The surface this binder covers on its target, a STAS/SEC14 domain-containing protein from Geobacter sp. FeAm09, is largely helical, with hydrophobic side chains set among charged ones.

Target sequence: MTILPHVHDTRSLTVFTAKGELTFDGQMAALRDFYNGTPTADVIWDLRMTSGNRISVVELRKIVVFIKQYADRRPPGRTALVSADNLDFGWGRVVEMYAEIENLPWHIRTFSSMSEATRWING

Starting minibinder: MFKSLKFFKKFLEKVEKIEEQLENMSPEEQDEAVDEKLDELDRISNEIKEEIRKEASKNSKMSDKEAEEEVSKVDNVTAGMRKEIAGFRKQ

Predicted complex (target, then binder):
């Protein structure tokens, strides 16, 4: 699994591009680097090039609990999850639900295209 | 605003239990259990959706339209979980 960040300095935005199979360890590594560095207010996770998902529902809960620890360190903003496959849309919904359950201070939404996600981030 | 938060929490707890049960099985047991777990998932999904709709009929803070939007989110998760559970089949 490959996750590569690109910071857009004019918009305070980080875009993660994921390739290959999503794994818990790979996702956690990218999140640790992001939150232990200087997190931007806005984030896009571009998952369109992923070939599959090995992250369980329990592991998604662990991810949300992990990022909750950084609620005071990331500026208020938005996280967009972009998935090309409608069946994988459910993964994004689980993240949205856990984010609401844990009362995260930033907004998380799932989109089927980068243009929709970018529009929401900028809107 | 917490329109369906208690129902989403209940839903995800039950989905987590299905996942944990499957993870604790041998591959042969997983393959034999898939159809039963898919049926259980559908029963849980239908129960949660019905609870959301009943709450909307009693709660002036959630319209029927808002309730169906929340139900749609349950349907999205259910579809993804069906794919995950089906993946435990051999071949």
């Amino acid at each position: 699994m490959t996750i590569l960040p690109h910071v857009h300095d004019t918009r305070s935005l980080t875009v993660f591009t994921a390739k290959g199979e999503l794994t818990f360890d790979g996702q956690m590594a990218a999140l640790r680097d992001f939150y232990n560095g200087t997190p931007t207010a806005d984030v896009i996770w571009d998952l369109r090039m992923t070939s599959g998902n090995r992250i369980s529902v329990v592991e998604l809960r662990k991810i949300v609990v992990f990022i909750k620890q950084y609620a005071d360190r990331r500026p208020p903003g938005r996280t967009a999850l972009v998935s090309a496959d409608n069946l994988d849309f459910g993964w994004g919904r689980v993240v949205e639900m856990y984010a609401e359950i844990e009362n995260l201070p930033w907004h998380i939404r799932t989109f089927s295209s980068m243009s929709e996600a970018t529009r929401w981030i900028n809107g | 605003m917490f329109k369906s938060l208690k129902f989403f929490k209940k839903f995800l707890e039950k989905v987590e239990k299905i996942e944990e049960q499957l993870e604790n099985m041998s591959p042969e047991e997983q393959d034999e259990a898939v159809d039963e777990k898919l049926d259980e998932l559908d029963r849980i999904s239908n129960e949660i959706k019905e609870e959301i709709r009943k709450e909307a009929s009693k709660n002036s803070k959630m319209s029927d339209k808002e309730a169906e939007e929340e139900v749609s989110k349950v349907d999205n998760v259910t579809a993804g979980m069906r794919k995950e559970i089906a993946g435990f089949r051999k071949q």

The binder meets this surface with its first and third helices. Every structure and binding outcome here comes from computation, and none from measurement. Each step makes one or more swaps in the parent, the best design so far. Residues spelled out in full are the binder's, and those with three-letter names are the target's.

The first step swaps lysine 83 to tyrosine in the third helix, where the lysine forms a salt bridge with Asp85 and rests against Leu87. Under this swap, predicted affinity drops sharply. The tyrosine finds no lasting partner, and lysine 73 and asparagine 76 lose contacts with Arg93, so the harm may extend beyond the broken bridge.

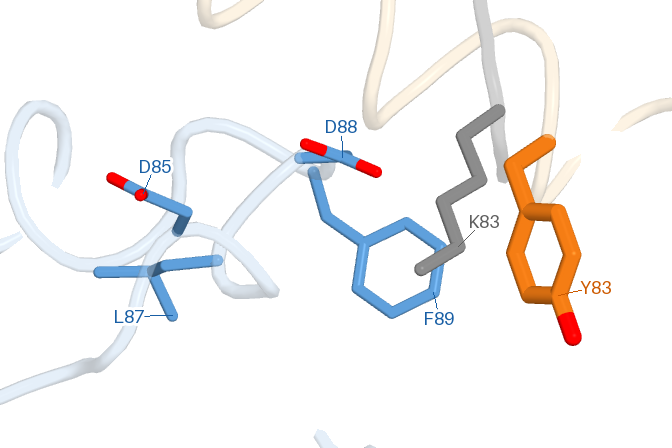
Lysine 83 (gray) to tyrosine (orange), with the target's Asp85, Leu87, Asp88 and Phe89 in blue. Dashes in these pictures mark polar contacts in a single prediction; the text goes by what most predictions agree on, which may be fewer bonds.

The next step swaps leucine 5 to histidine, glutamate 20 to valine and lysine 83 to leucine. In the first helix, leucine 5 touches Glu100 and Ile101, and glutamate 20 touches Val58. If these swaps are made, the binder is predicted to bind about equally well, and the parent stays. The pose shifts, with the histidine meeting Met97 and phenylalanine 8 reaching Arg93 and Val94. The Asp85 bridge is apparently dispensable in this setting.

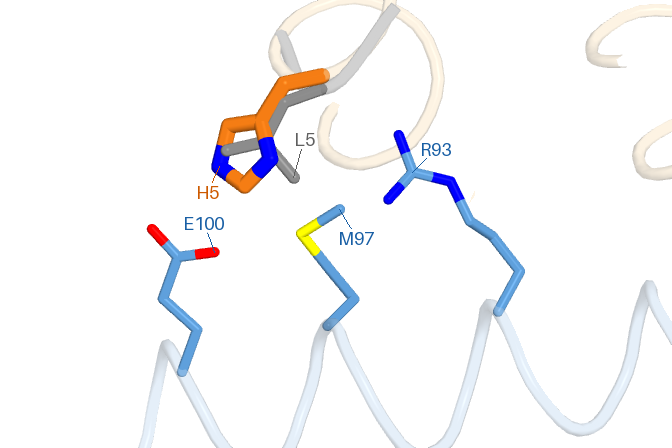
Leucine 5 to histidine near Arg93, Met97 and Glu100, with the old binder laid onto the new pose.

Asparagine 76 to aspartate alters a third-helix residue that lies against Arg93 and hydrogen-bonds to it. In this model, the swap appears to leave the binder better at binding, and the variant becomes the parent. The aspartate forms a salt bridge with Arg93 and also touches Phe89. It probably helps by offering the arginine an opposite charge with almost no change of shape.

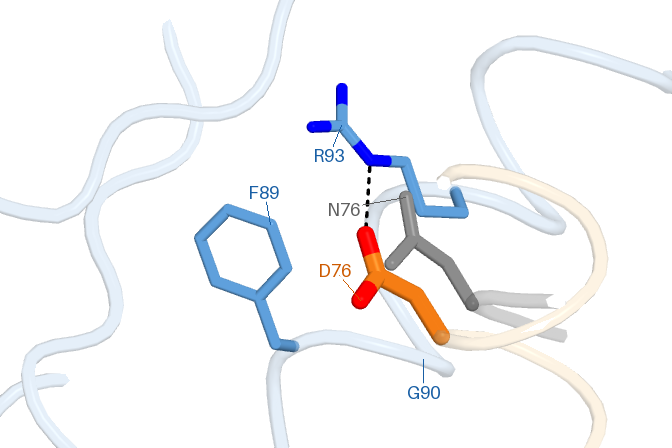
Asparagine 76 to aspartate, beside Phe89, Gly90 and Arg93.

Phenylalanine 2 to asparagine, glutamate 19 to leucine and lysine 73 to isoleucine come together. The phenylalanine covers Glu96, Met97 and Glu100, the glutamate hydrogen-bonds to the backbone of Val57 and Val58, and the lysine leans on Arg93. Under these swaps, computed affinity falls steeply, and no reliable pose emerges. A leucine side chain cannot make the glutamate's hydrogen bonds, though the blame cannot be apportioned.

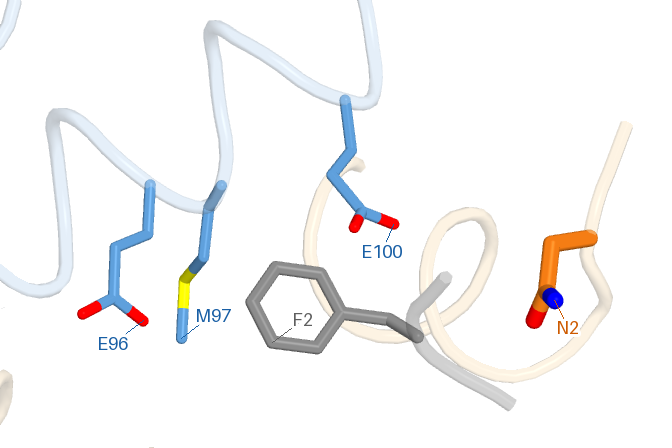
Phenylalanine 2 to asparagine, overlaid on the parent's pose near Glu96, Met97 and Glu100.

Glutamate 16 to lysine changes a first-helix residue that touches Val58, pairs with Arg61 and hydrogen-bonds to Tyr98. If this swap is made, the binder is expected to bind far worse. The complex has no convincing arrangement, plausibly because a positive charge now faces Arg61 and attraction becomes repulsion.

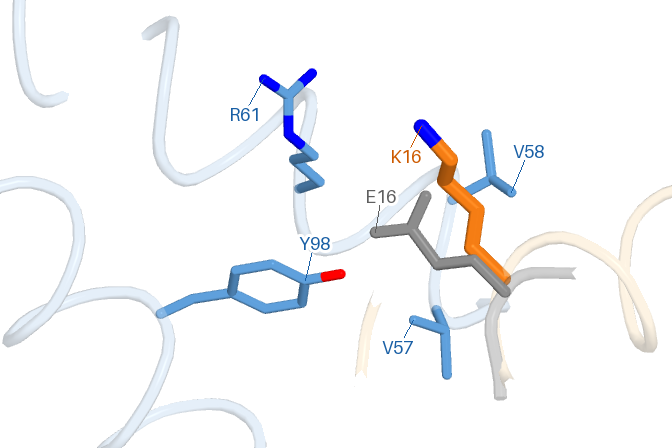
Glutamate 16 to lysine, with Val57, Val58, Arg61 and Tyr98.

Another step swaps phenylalanine 2 to tyrosine, lysine 73 to tryptophan and lysine 83 to tyrosine, at contacts with the Glu100 region, Arg93 and Leu87 respectively. In this model, the trio appears to weaken binding. The tryptophan spreads over Arg93, Glu96 and Met97, tyrosine 83 keeps Leu87, and tyrosine 2 disengages. The rings at 2 and 73 may be competing for one patch.

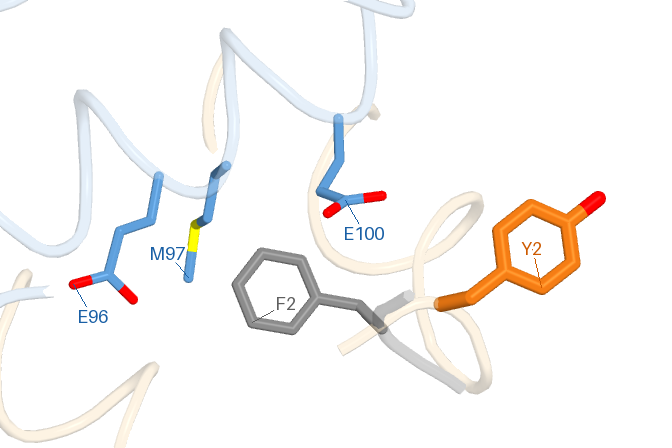
Phenylalanine 2 to tyrosine, with Glu96, Met97 and Glu100.

Phenylalanine 2 to asparagine and glutamate 19 to leucine return, now with lysine 83 to histidine. The old side chains lie by Glu100, Val57 and Leu87 respectively. Under this combination, predicted affinity goes far down. The leucine touches Val57 without the backbone hydrogen bonds, while the asparagine and histidine hold nothing steadily. Leucine 12 and valine 15 also lose contacts, suggesting a loosened first helix.

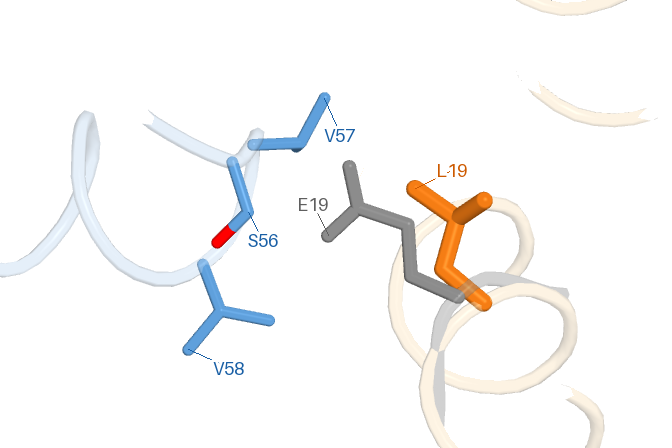
Glutamate 19 to leucine, beside Ser56, Val57 and Val58.

Phenylalanine 2 to asparagine is then made alone, removing the ring from Glu96, Met97 and Glu100. With this swap, the binder is predicted to bind about as well, and the parent stays. The asparagine hydrogen-bonds to Glu100, and phenylalanine 11 picks up Met97. The earlier losses involving this swap therefore probably owe more to its companions.

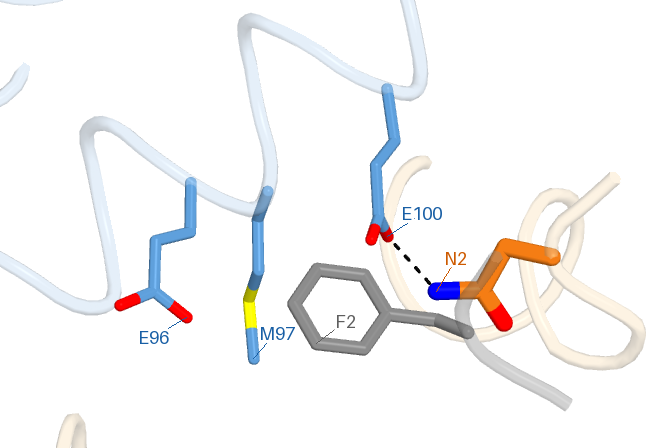
Phenylalanine 2 to asparagine, with Glu96, Met97 and Glu100.

Leucine 12 to aspartate, glutamate 19 to leucine and aspartate 76 to phenylalanine follow. Leucine 12 nestles among Val94, Met97 and Tyr98, while the two acids hold the Val57 and Val58 backbone and Arg93. In this model, the swaps leave the binder much worse at binding, with no dependable pose. Burying a charge or losing either polar anchor could each contribute.

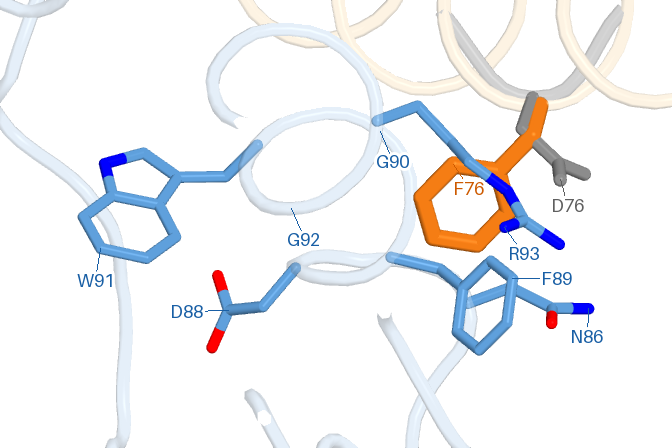
Aspartate 76 to phenylalanine, overlaid on the parent's pose near Phe89, Gly90 and Arg93.

Phenylalanine 8 to proline replaces a first-helix ring that rests on Met97. Under this swap, modelled affinity plunges, and the binder cannot be placed with confidence. Proline lacks the backbone hydrogen that a helix relies on, so it likely distorts the helix besides removing the ring.

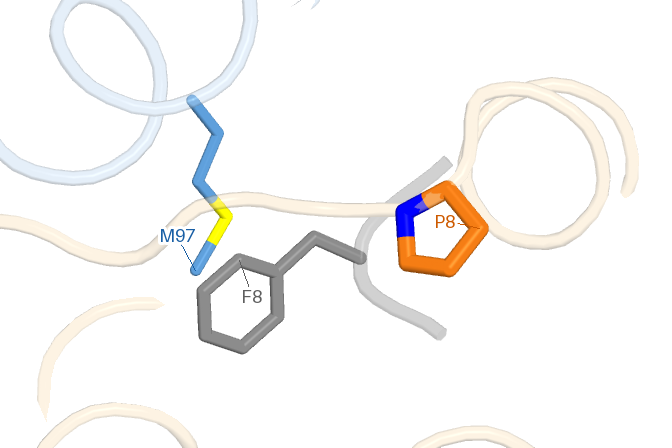
Phenylalanine 8 to proline, overlaid on the parent's pose beside Met97.

The next swaps are phenylalanine 2 to tyrosine, valine 15 to tyrosine and glutamate 23 to aspartate. The phenylalanine lies by Glu100, the valine touches Val57, and the glutamate grazes Ser56. If they are made, the binder is expected to bind worse. Tyrosine 2 adds a hydrogen bond to Glu96 and tyrosine 15 keeps Val57, but glutamate 16 fits less closely against Arg61 and glutamate 19 rearranges. Bulk at 15 may disturb these neighbours.

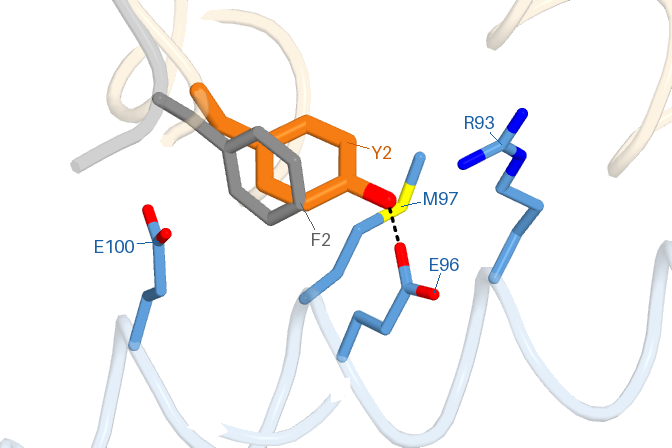
Phenylalanine 2 to tyrosine, with Arg93, Glu96, Met97 and Glu100.

Leucine 5 to alanine, serine 57 to lysine and glycine 80 to phenylalanine span all three helices. Only the leucine has steady contacts, with Glu100 and Ile101. In this model, the set appears to improve binding, and all three swaps pass into the parent. Phenylalanine 80 settles against Gly90, Trp91 and Val94, while lysine 57 stays clear of the target. The alanine only brushes Glu100 and Ile101, which phenylalanine 8 now reaches, and phenylalanine 2 lets go. Hydrophobic burial by the new ring is a plausible cause, though no variant isolates it.

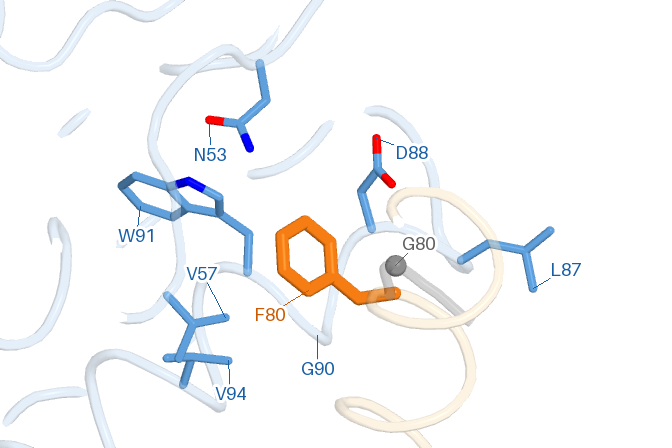
Glycine 80 to phenylalanine, with target residues including Gly90, Trp91 and Val94.

Phenylalanine 2 to asparagine next accompanies valine 77 to alanine and threonine 78 to serine. Of these, only the third-helix valine engages the target, at Arg93, Val94 and Met97. Under these swaps, predicted affinity holds about steady, and the parent is retained. The alanine keeps only Met97, but lysine 73 gains a salt bridge with Glu100, which may compensate.

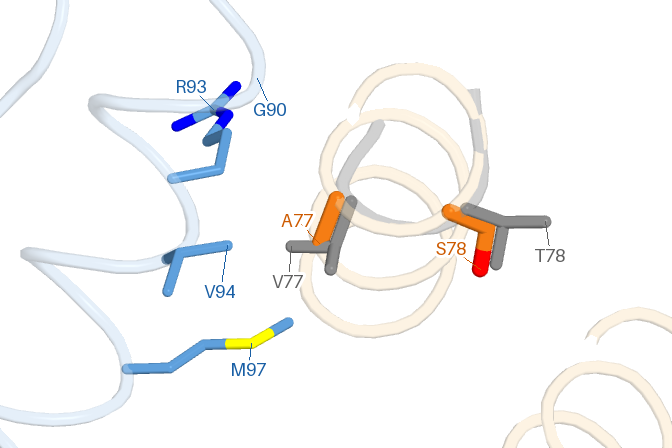
Valine 77 to alanine and threonine 78 to serine, with Gly90, Arg93, Val94 and Met97.

Phenylalanine 2 to asparagine is also tried alone on this parent, where the ring has no regular partner. If the swap is made, the binder is predicted to bind about equally well, and it is not carried forward. The asparagine merely grazes Glu100 and Asn103, consistent with a peripheral position.

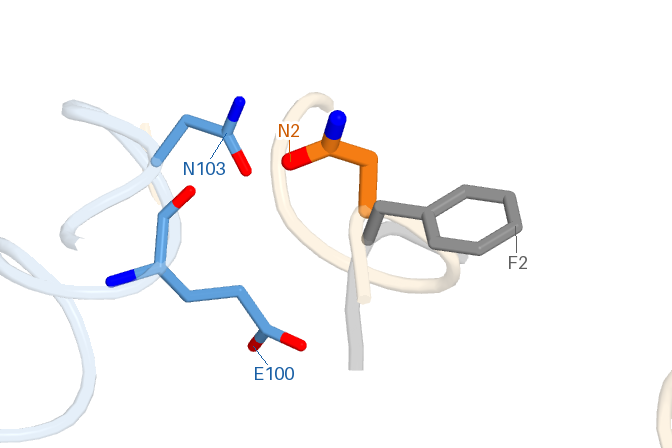
Phenylalanine 2 to asparagine, near Glu100 and Asn103.

Aspartate 35 to proline, in the second helix, comes with lysine 65 to alanine and lysine 73 to isoleucine in the third. Only lysine 73 steadily touches the target, at Arg93. In this model, the swaps appear to leave binding much weaker. The isoleucine keeps Arg93, but phenylalanine 8 leaves Glu100 and Ile101. The contacts hardly explain so large a loss, and the proline may be straining the fold.

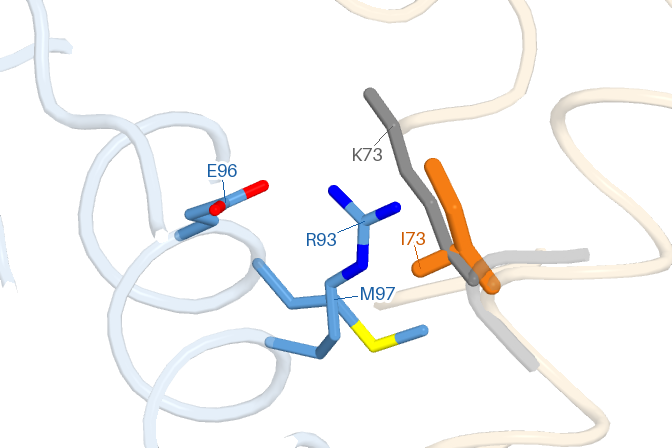
Lysine 73 to isoleucine, with Arg93, Glu96 and Met97.

Lysine 3 to tyrosine, phenylalanine 8 to tyrosine and glutamate 23 to aspartate all fall in the first helix. The lysine is unengaged, the ring covers Met97, Glu100 and Ile101, and the glutamate skims Ser56. Under these swaps, computed affinity is little changed, and the parent stands. Tyrosine 8 keeps the same partners and the other two have none, so the added hydroxyl seems tolerated.

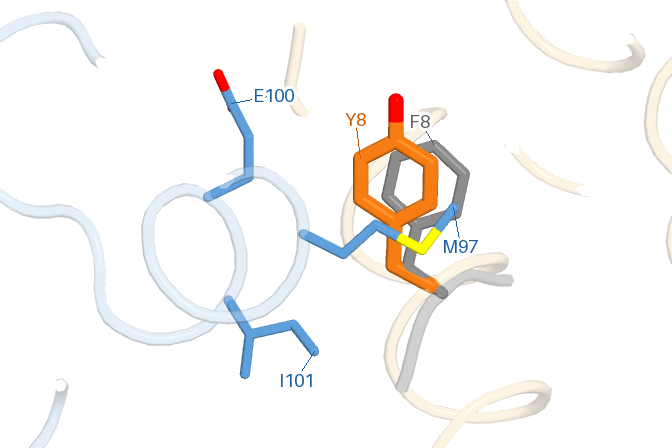
Phenylalanine 8 to tyrosine, with Met97, Glu100 and Ile101.

Leucine 12 to isoleucine reshapes a side chain that now lies on Met97 and Tyr98. If this swap is made, the binder is predicted to bind worse. The isoleucine keeps Tyr98 but trades Met97 for Val57 and Val94, and glutamate 16 sits less snugly against Arg61. Since the two side chains are equal in size, their branching probably matters.

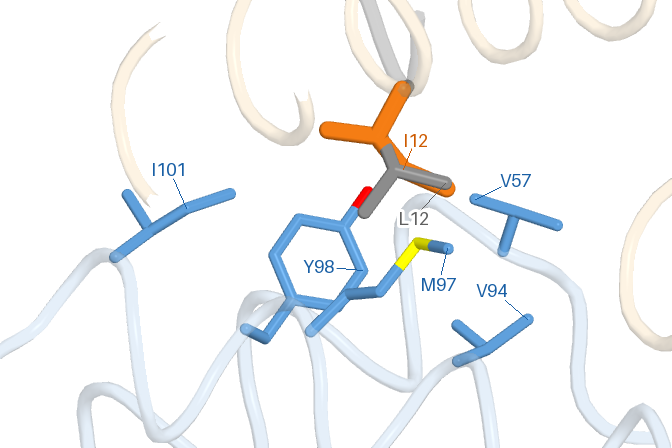
Leucine 12 to isoleucine, among Val57, Val94, Met97, Tyr98 and Ile101.

Phenylalanine 11 to threonine replaces another first-helix ring on Met97. In this model, the swap appears to leave the binder worse at binding. The threonine makes no lasting contact, and valine 15 loses Val57, which phenylalanine 80 now touches. The small polar side chain is probably too short to cover the methionine.

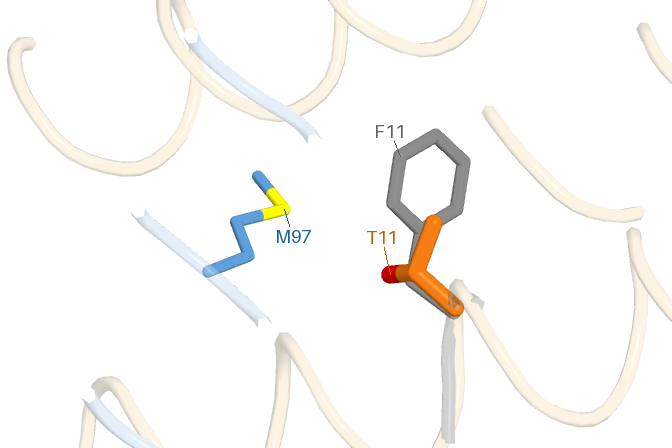
Phenylalanine 11 to threonine, beside Met97.

The best design overall carries asparagine 76 to aspartate, leucine 5 to alanine, serine 57 to lysine and glycine 80 to phenylalanine. It is predicted to bind far better than the start, with a confidently modelled interface.

Final sequence: MFKSAKFFKKFLEKVEKIEEQLENMSPEEQDEAVDEKLDELDRISNEIKEEIRKEAKKNSKMSDKEAEEEVSKVDDVTAFMRKEIAGFRKQ

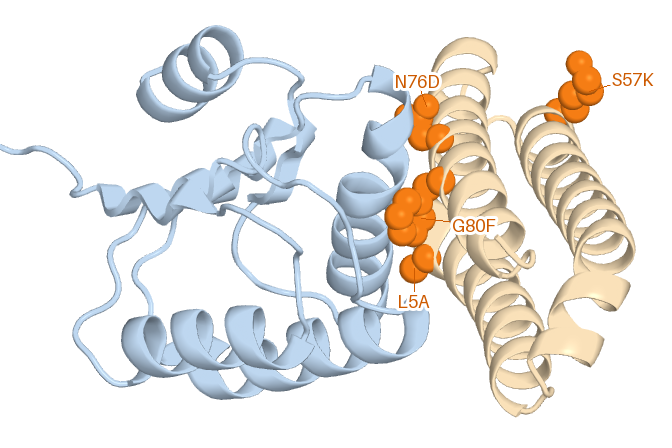
The whole final complex, with the target pale blue, the binder pale orange and side chains that differ from the start as orange spheres.

The predictions favor a binder that covers the target's hydrophobic centre and answers the polar groups around it. They prefer aromatic rings at binder positions 8 and 11 over Met97, leucine at 12 against Tyr98, and a compact valine at 15 on Val57. Phenylalanine 80 against Trp91 and Val94 belongs to the favored design, although its separate worth is untested. Acidic side chains are favored at 16 for Arg61, at 76 for Arg93 and, on the evidence of combined swaps, at 19 for the backbone of Val57 and Val58. Position 2 accepts a small polar residue. The predictions disfavor proline within the helices, a positive charge facing Arg61, a charge in the hydrophobic centre and tyrosine at 83.